Swaps in a minibinder against Planococcus phosphoglycerate mutase

An arginine stands out at this site on Planococcus phosphoglycerate mutase, carried on a helix near the end of the chain. Around it lies a mixed surface of histidine, leucine, proline and other charged residues.

Target sequence: MELIFIRHGQGEHTVNLPDSLQRANPSLTINGISQAERLKSSLPLTAKDVLIVSPTLRTLQTASIWSGNIACRKIVHPLLAPRIFPARMGAATLPCDELLDLERLQNEFGNFTAAANVAHSLWSKGINTLSEDEFSSLAGQFIGFGRNFKRGRIYLVTHDGTITSYRKTILGQAFTREDFLGETEWIQLVVE

The starting binder, with 63 residues and three helices: MKREYSEEEQEKVIKQLRDVFNGEGPSSKEEMREVLEKMIEDADPEFQKRLEKEIDELFDERF

Computed backbone of the complex, before any changes:
Amino acid sequence: MELIFIRHGQGEHTVNLPDSLQRANPSLTINGISQAERLKSSLPLTAKDVLIVSPTLRTLQTASIWSGNIACRKIVHPLLAPRIFPARMGAATLPCDELLDLERLQNEFGNFTAAANVAHSLWSKGINTLSEDEFSSLAGQFIGFGRNFKRGRIYLVTHDGTITSYRKTILGQAFTREDFLGETEWIQLVVE
Amino acid sequence: MKREYSEEEQEKVIKQLRDVFNGEGPSSKEEMREVLEKMIEDADPEFQKRLEKEIDELFDERF
Repeated sequence: MELIFIRHGQGEHTVNLPDSLQRANPSLTINGISQAERLKSSLPLTAKDVLIVSPTLRTLQTASIWSGNIACRKIVHPLLAPRIFPARMGAATLPCDELLDLERLQNEFGNFTAAANVAHSLWSKGINTLSEDEFSSLAGQFIGFGRNFKRGRIYLVTHDGTITSYRKTILGQAFTREDFLGETEWIQLVVE
Repeated sequence: MKREYSEEEQEKVIKQLRDVFNGEGPSSKEEMREVLEKMIEDADPEFQKRLEKEIDELFDERF
């Protein structure tokens, strides 16, 4: 199975640092919208594709713009939510990294489906500050979830720290923040 | 001229720097210094050393 990890487009939380980090669920900037539009050409989708998306406004907007009118399967999963990398004991979740609540998800992104059989704590708190061991266990569950679609390739719209955390767990290699993807950049991982 | 920062102002800047690191943002010490240059005006030498120490500790990946 091929996993294509895509970092969302530029979000408003990055434009007026540090104060912009205090905004809950920042939207894409105008540049972030343009970046998401360019994915249509660089990484074209078909109706047979599967998208799994982080439950944040910026990732949902990226996926919504990128997929356009394509009737591919669109799923939201909190195991793609923001994650601090490297993991830090005592770190707190910033307002910009709080998850979009399920009511707002249903009202604003009704063409996306929340993943079934996912613990309520993951929908409320996500994976941002989990230990490496907790994350590694949940990453295995997420990979299993992906296998159930029986697709050779699955597209994942998520965040730089989250992508790097999955790369570390899947590949068993050392990574640093210098390995972070740029906005709307993507990387392929093969999992057995 | 270099600006003197009170202890309270220094603590606020240090907290903001940590928040920037924990958010989606700088992936290197140089990028972090670029953000810092936009956050504050020319700091006095003692506070500048404190800020560099904080950046070094954040990127050392130690507990």

All structures and binding effects here are computed, so however plausible they look, they remain unmeasured predictions. Each mutant is made from the best design so far, called the parent, and compared with it.

1. Q16K in the binder's first helix and F63V at its C-terminus leave predicted affinity about unchanged. Neither the starting design nor this mutant settles into a reliable position on the target, so there are no contacts to compare. The starting design remains the parent.

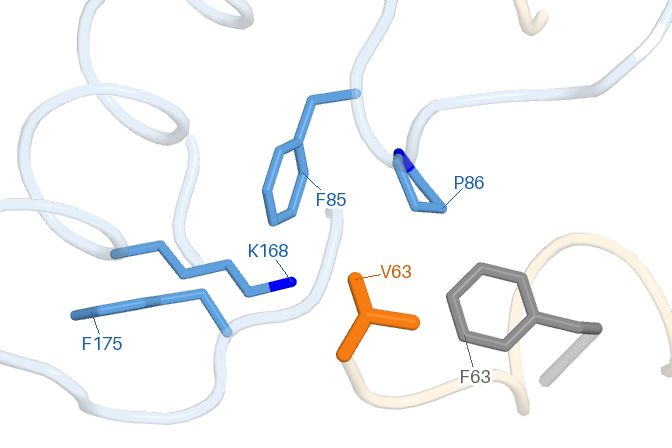
F63V, with the old side chain in gray, the new one in orange, and target F85, P86, K168 and F175 in blue. Throughout, dashed lines are the polar contacts of just the one model drawn; the text goes by what most predictions agree on, which may be fewer bonds.

2. M32Q in helix 2 and R62Y in helix 3 are together predicted to improve binding. A defined complex now appears. Binder Y62 rests against target P86, R88 and R177, hydrogen bonds to R88 and pairs its backbone with that of R177, while binder Q32 only grazes R177. Trading a positive charge for an aromatic ring probably suits these arginines, though neither swap is tested alone. Both carry forward.

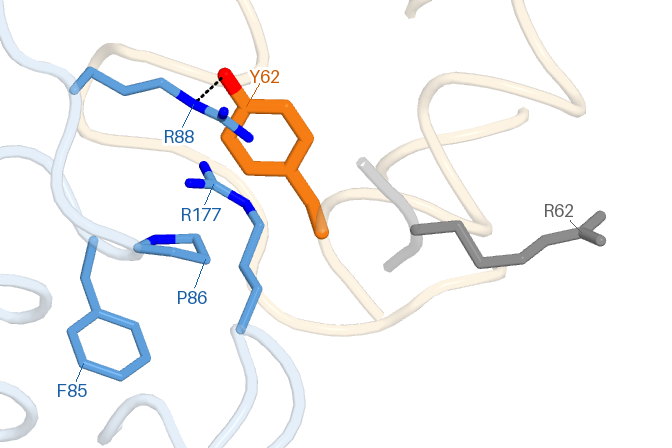
R62Y beside target F85, P86, R88 and R177.

3. With F21E and N22K in helix 1, predicted affinity decreases sharply. In the parent, the F21 backbone hydrogen bonds to target R177 and N22 lies against target I84; the mutant cannot be placed with confidence. Charges may be unwelcome in place of a hydrophobic ring or beside an isoleucine, but the effects cannot be separated. Both swaps are dropped.

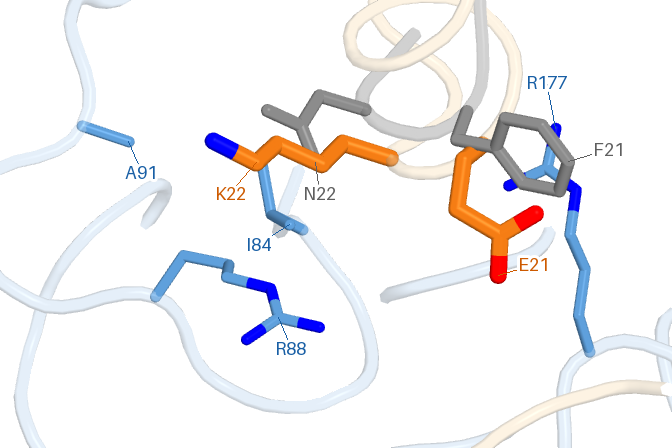
F21E and N22K with target I84, R88, A91 and R177.

4. The E24F mutant, altered in the loop after helix 1, is expected to be a much weaker binder. Binder E24 hydrogen bonds to target H8, H13 and H159 and forms a salt bridge with R58, despite the nearby negative charge of D160. Phenylalanine's side chain can make none of these bonds, and no dependable binding mode replaces them in this mutant. The parent stays.

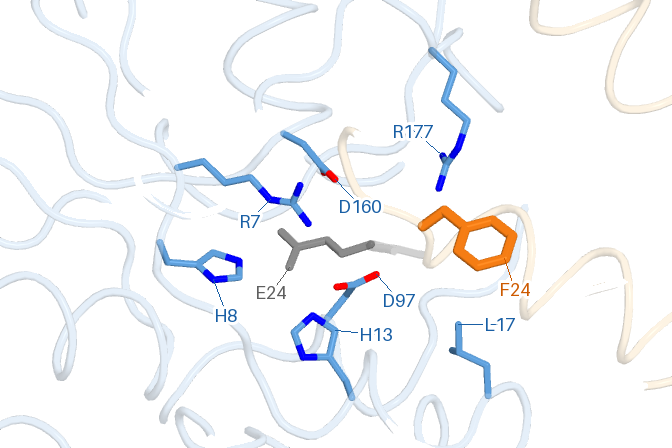
E24F among target R7, H8, H13, L17, D97, D160 and R177.

5. Q16L and F63I are predicted to impair binding severely. The parent's Q16 touches target P18, and its terminal F63 lies against target R177 and E178. The mutant's placement is uncertain. Isoleucine may cover those long side chains less well than a flat ring does, although Q16L could also be responsible. Neither is kept.

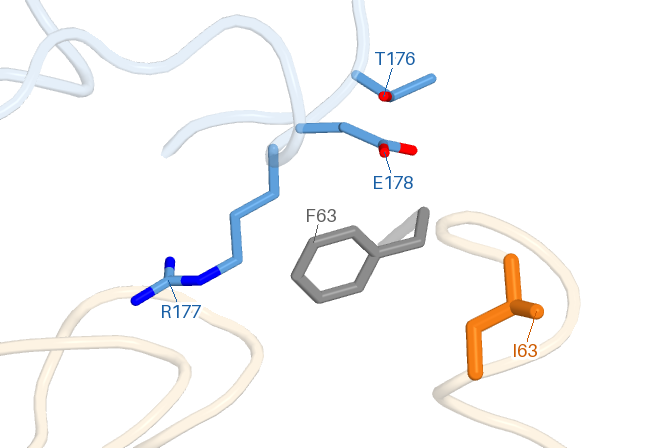
F63I near target T176, R177 and E178.

6. Predicted affinity increases with G23S, at the end of helix 1. Serine keeps glycine's backbone hydrogen bond to target R177 and adds contact with target L21, while binder V20 loses touch with target P18. A small side chain seems to fill space that glycine leaves empty. This mutant becomes the parent.

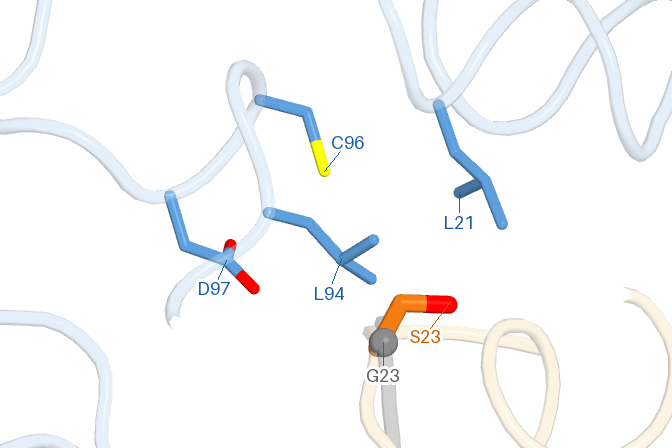
G23S with target L21, L94, C96 and D97.

7. S23K, at the same position, is expected to give a far weaker binder. Where serine meets target L21 and bonds through its backbone to R177, lysine leaves no trustworthy arrangement of the complex. A long, charged side chain is probably more than this space can take. S23 stays.

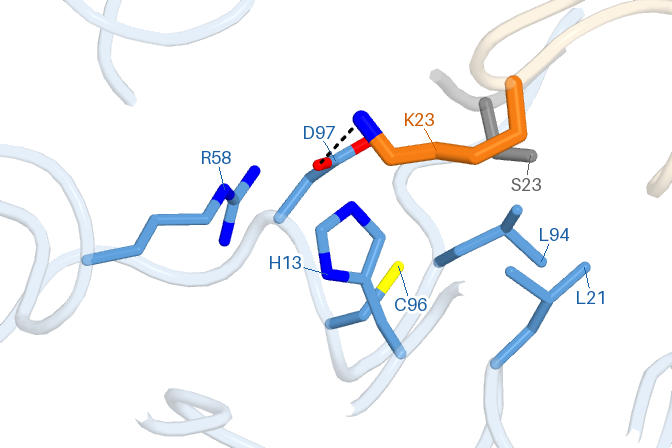
S23K amid target H13, L21, R58, L94, C96 and D97.

8. Combining E24F with E31G in helix 2 makes predicted affinity decrease steeply. Binder E31 has no lasting contact with the target, whereas E24 still holds the target's histidines and R58. The mutant has no well-defined position, and the resemblance to mutant 4 suggests that the loss of those polar bonds again goes uncompensated. The parent is unchanged.

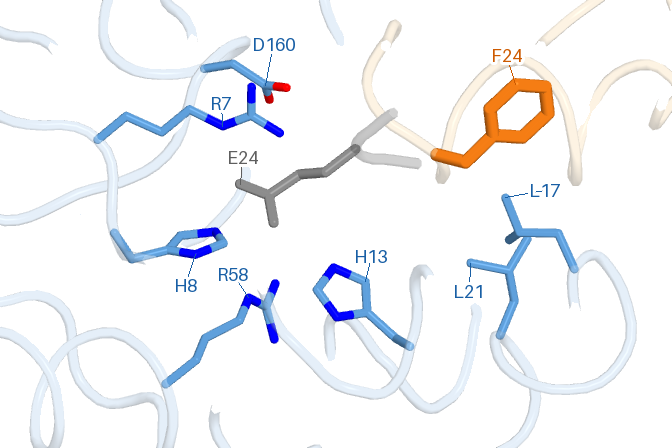
E24F with target R7, H8, H13, L17, L21, R58 and D160.

9. E24D with Q32R is predicted to impair binding. The shorter acid keeps its bonds to target R58 and H8 and adds a salt bridge to R7, but it loses H159 and sits near both D97 and D160. Binder R32 brings a positive charge close to target R177. Despite some new contacts elsewhere, binder N22 leaves target I84 and binder E61 loses its salt bridge to target R88. Shorter reach or charge repulsion could explain the result, and both swaps are discarded.

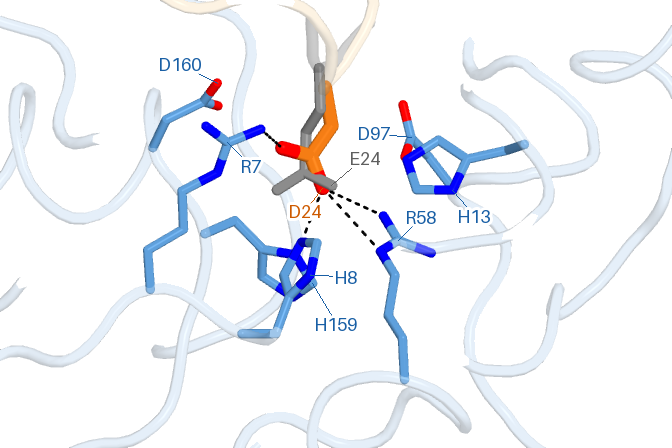
E24D among target R7, H8, H13, R58, D97, H159 and D160.

10. The mutant carrying F21L and E31G is expected to be a stronger binder. Binder L21 keeps the backbone hydrogen bond to target R177, and position 31 still makes no steady contact. Nearby, binder S23 trades its contact with target L21 for a hydrogen bond to D97, and binder S27 meets target F180. Binder Y62 loses target P86. The swapped residues' own contacts do not explain the gain, which may come from a resettled loop. Both swaps join the parent.

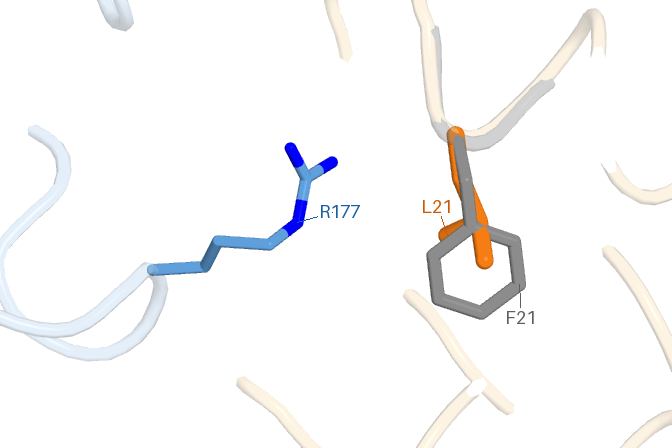
F21L beside target R177.

11. E24A, paired with E61H in helix 3, is predicted to impair binding greatly. Alanine gives up the bonds to the target's histidines and R58, making only a backbone hydrogen bond to D97. Binder H61 merely brushes target P86, A87 and R88, whereas E61 holds R88 by a salt bridge and a backbone hydrogen bond. Each swap removes an acid from an arginine, so either may be costly. Neither carries forward.

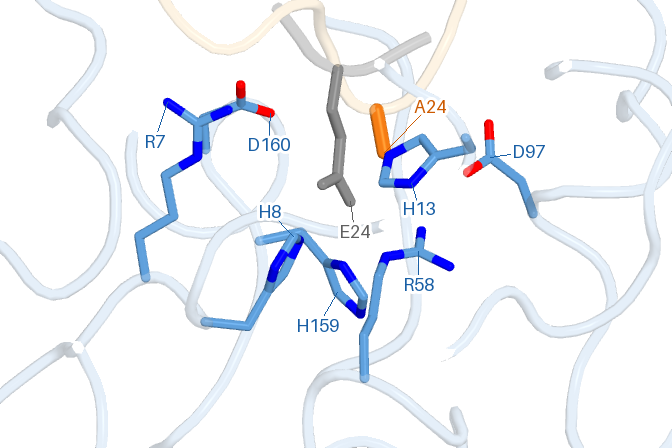
E24A with target R7, H8, H13, R58, D97, H159 and D160.

12. With E24F on the current parent, predicted affinity increases greatly. Instead of the polar pocket, the ring lies against target T14, L17 and L21, and its backbone hydrogen bonds to R177. The acid's proximity to target D97 and D160 is gone. Binder L21 gains contact with target R177 and binder M39 with target L17, while binder S27 eases off target F180. This sequence differs from mutant 8 only in having leucine at position 21, so the benefit of F24 depends on that swap, perhaps because the smaller residue lets the loop seat differently. This is the new parent.

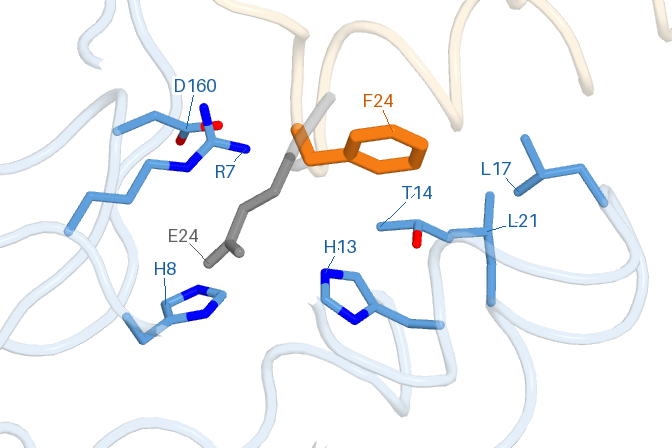
E24F among target R7, H8, H13, T14, L17, L21 and D160.

13. S27K in the loop and F63M at the terminus are expected to make a much weaker binder. The parent's S27 skims target E178, F180, L181 and G182, and its F63 covers target R177 and E178. The mutant finds no convincing fit. As in mutant 5, the terminal ring is lost alongside another change, so its importance is suggested but unproven. The parent stands.

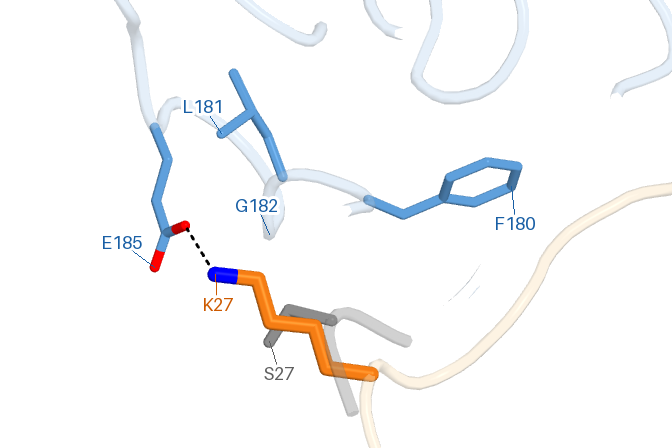
S27K near target F180, L181, G182 and E185.

14. Predicted affinity decreases markedly with L21V in helix 1. Valine keeps both the contact and the backbone hydrogen bond with target R177, but binder Q32 loses its hold on that arginine's side chain and backbone. The shorter, beta-branched residue may shift how helices 1 and 2 meet R177. Leucine is retained.

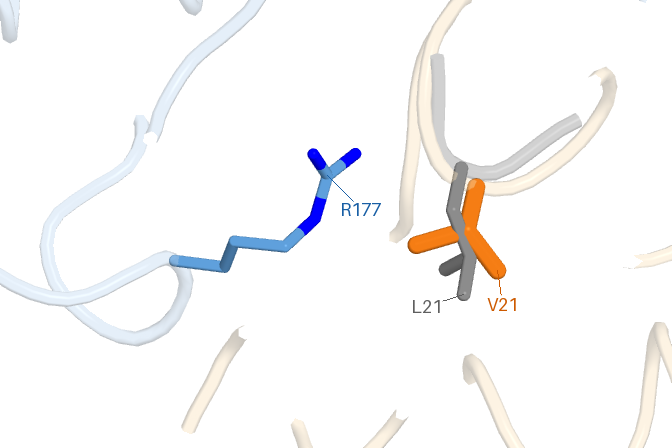
L21V beside target R177.

15. F24V is predicted to impair binding. Valine still touches target T14 and L17 and keeps the backbone bond to R177, but it falls short of target L21. The binder's own L21 also stops leaning on R177. This patch appears to favor a larger hydrophobic group, and F24 stays.

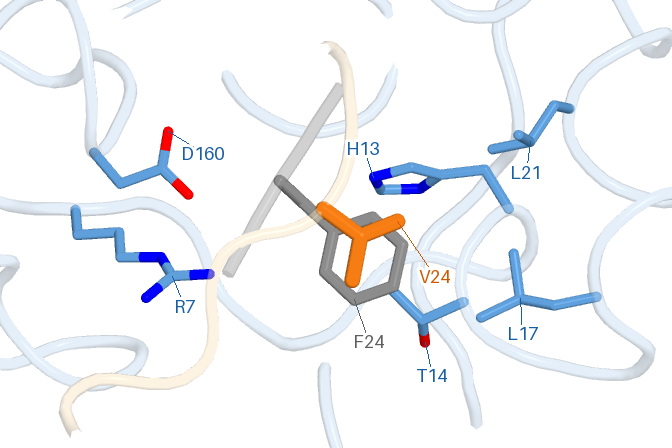
F24V with target R7, H13, T14, L17, L21 and D160.

16. The mutant with D19I in helix 1 and G25M in the loop is expected to be a far weaker binder. In the parent, D19 rests on target L94, and the G25 backbone hydrogen bonds to target R7 and D160. The mutant has no reliable placement. Glycine may permit a turn or close approach that methionine blocks, though D19I could contribute. Both swaps are dropped.

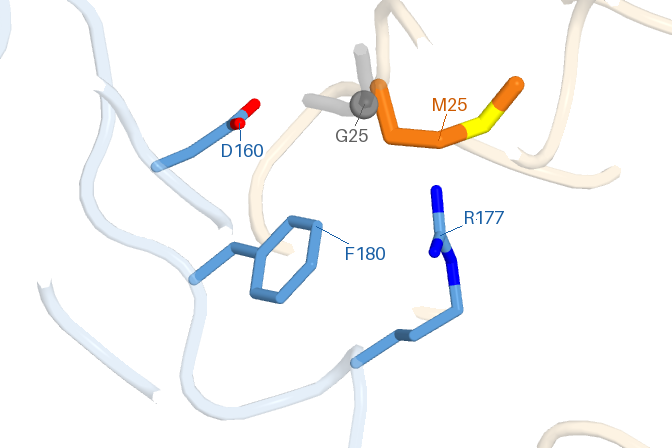
G25M near target D160, R177 and F180.

The best design overall is mutant 12, which carries F21L, G23S, E24F, E31G, M32Q and R62Y. It has a confidently modelled interface and is expected to be a far stronger binder than the starting design.

Final sequence: MKREYSEEEQEKVIKQLRDVLNSFGPSSKEGQREVLEKMIEDADPEFQKRLEKEIDELFDEYF

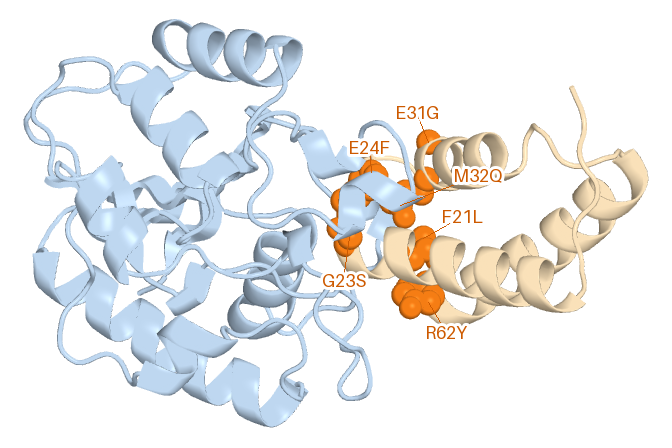
The whole final complex, with the target in pale blue, the binder in pale orange and side chains that differ from the start as orange spheres.

The predictions favor a binder that surrounds target R177, using backbone hydrogen bonds from positions 21 and 24, leucine at 21, a neutral hydrogen-bonding glutamine at 32, and aromatic rings at 62 and 63. Binder Y62 and the acidic E61 also engage target R88. The evidence for positions 32 and 61 to 63 comes from contacts and paired swaps, so it is less direct.

Around the binder's loop, they favor a small serine at 23 beside target D97, probably glycine at 25 against target R7 and D160, and a large hydrophobic ring at 24 on target T14, L17 and L21. That ring helps with leucine at binder position 21; with phenylalanine there, a glutamate reaching the target's histidines and R58 fares much better.

The predictions argue against lysine at 23 and valine at 21 or 24. More tentatively, they disfavor new charges at 21 and 22, positive charge next to the target's arginines, and bulk at 25.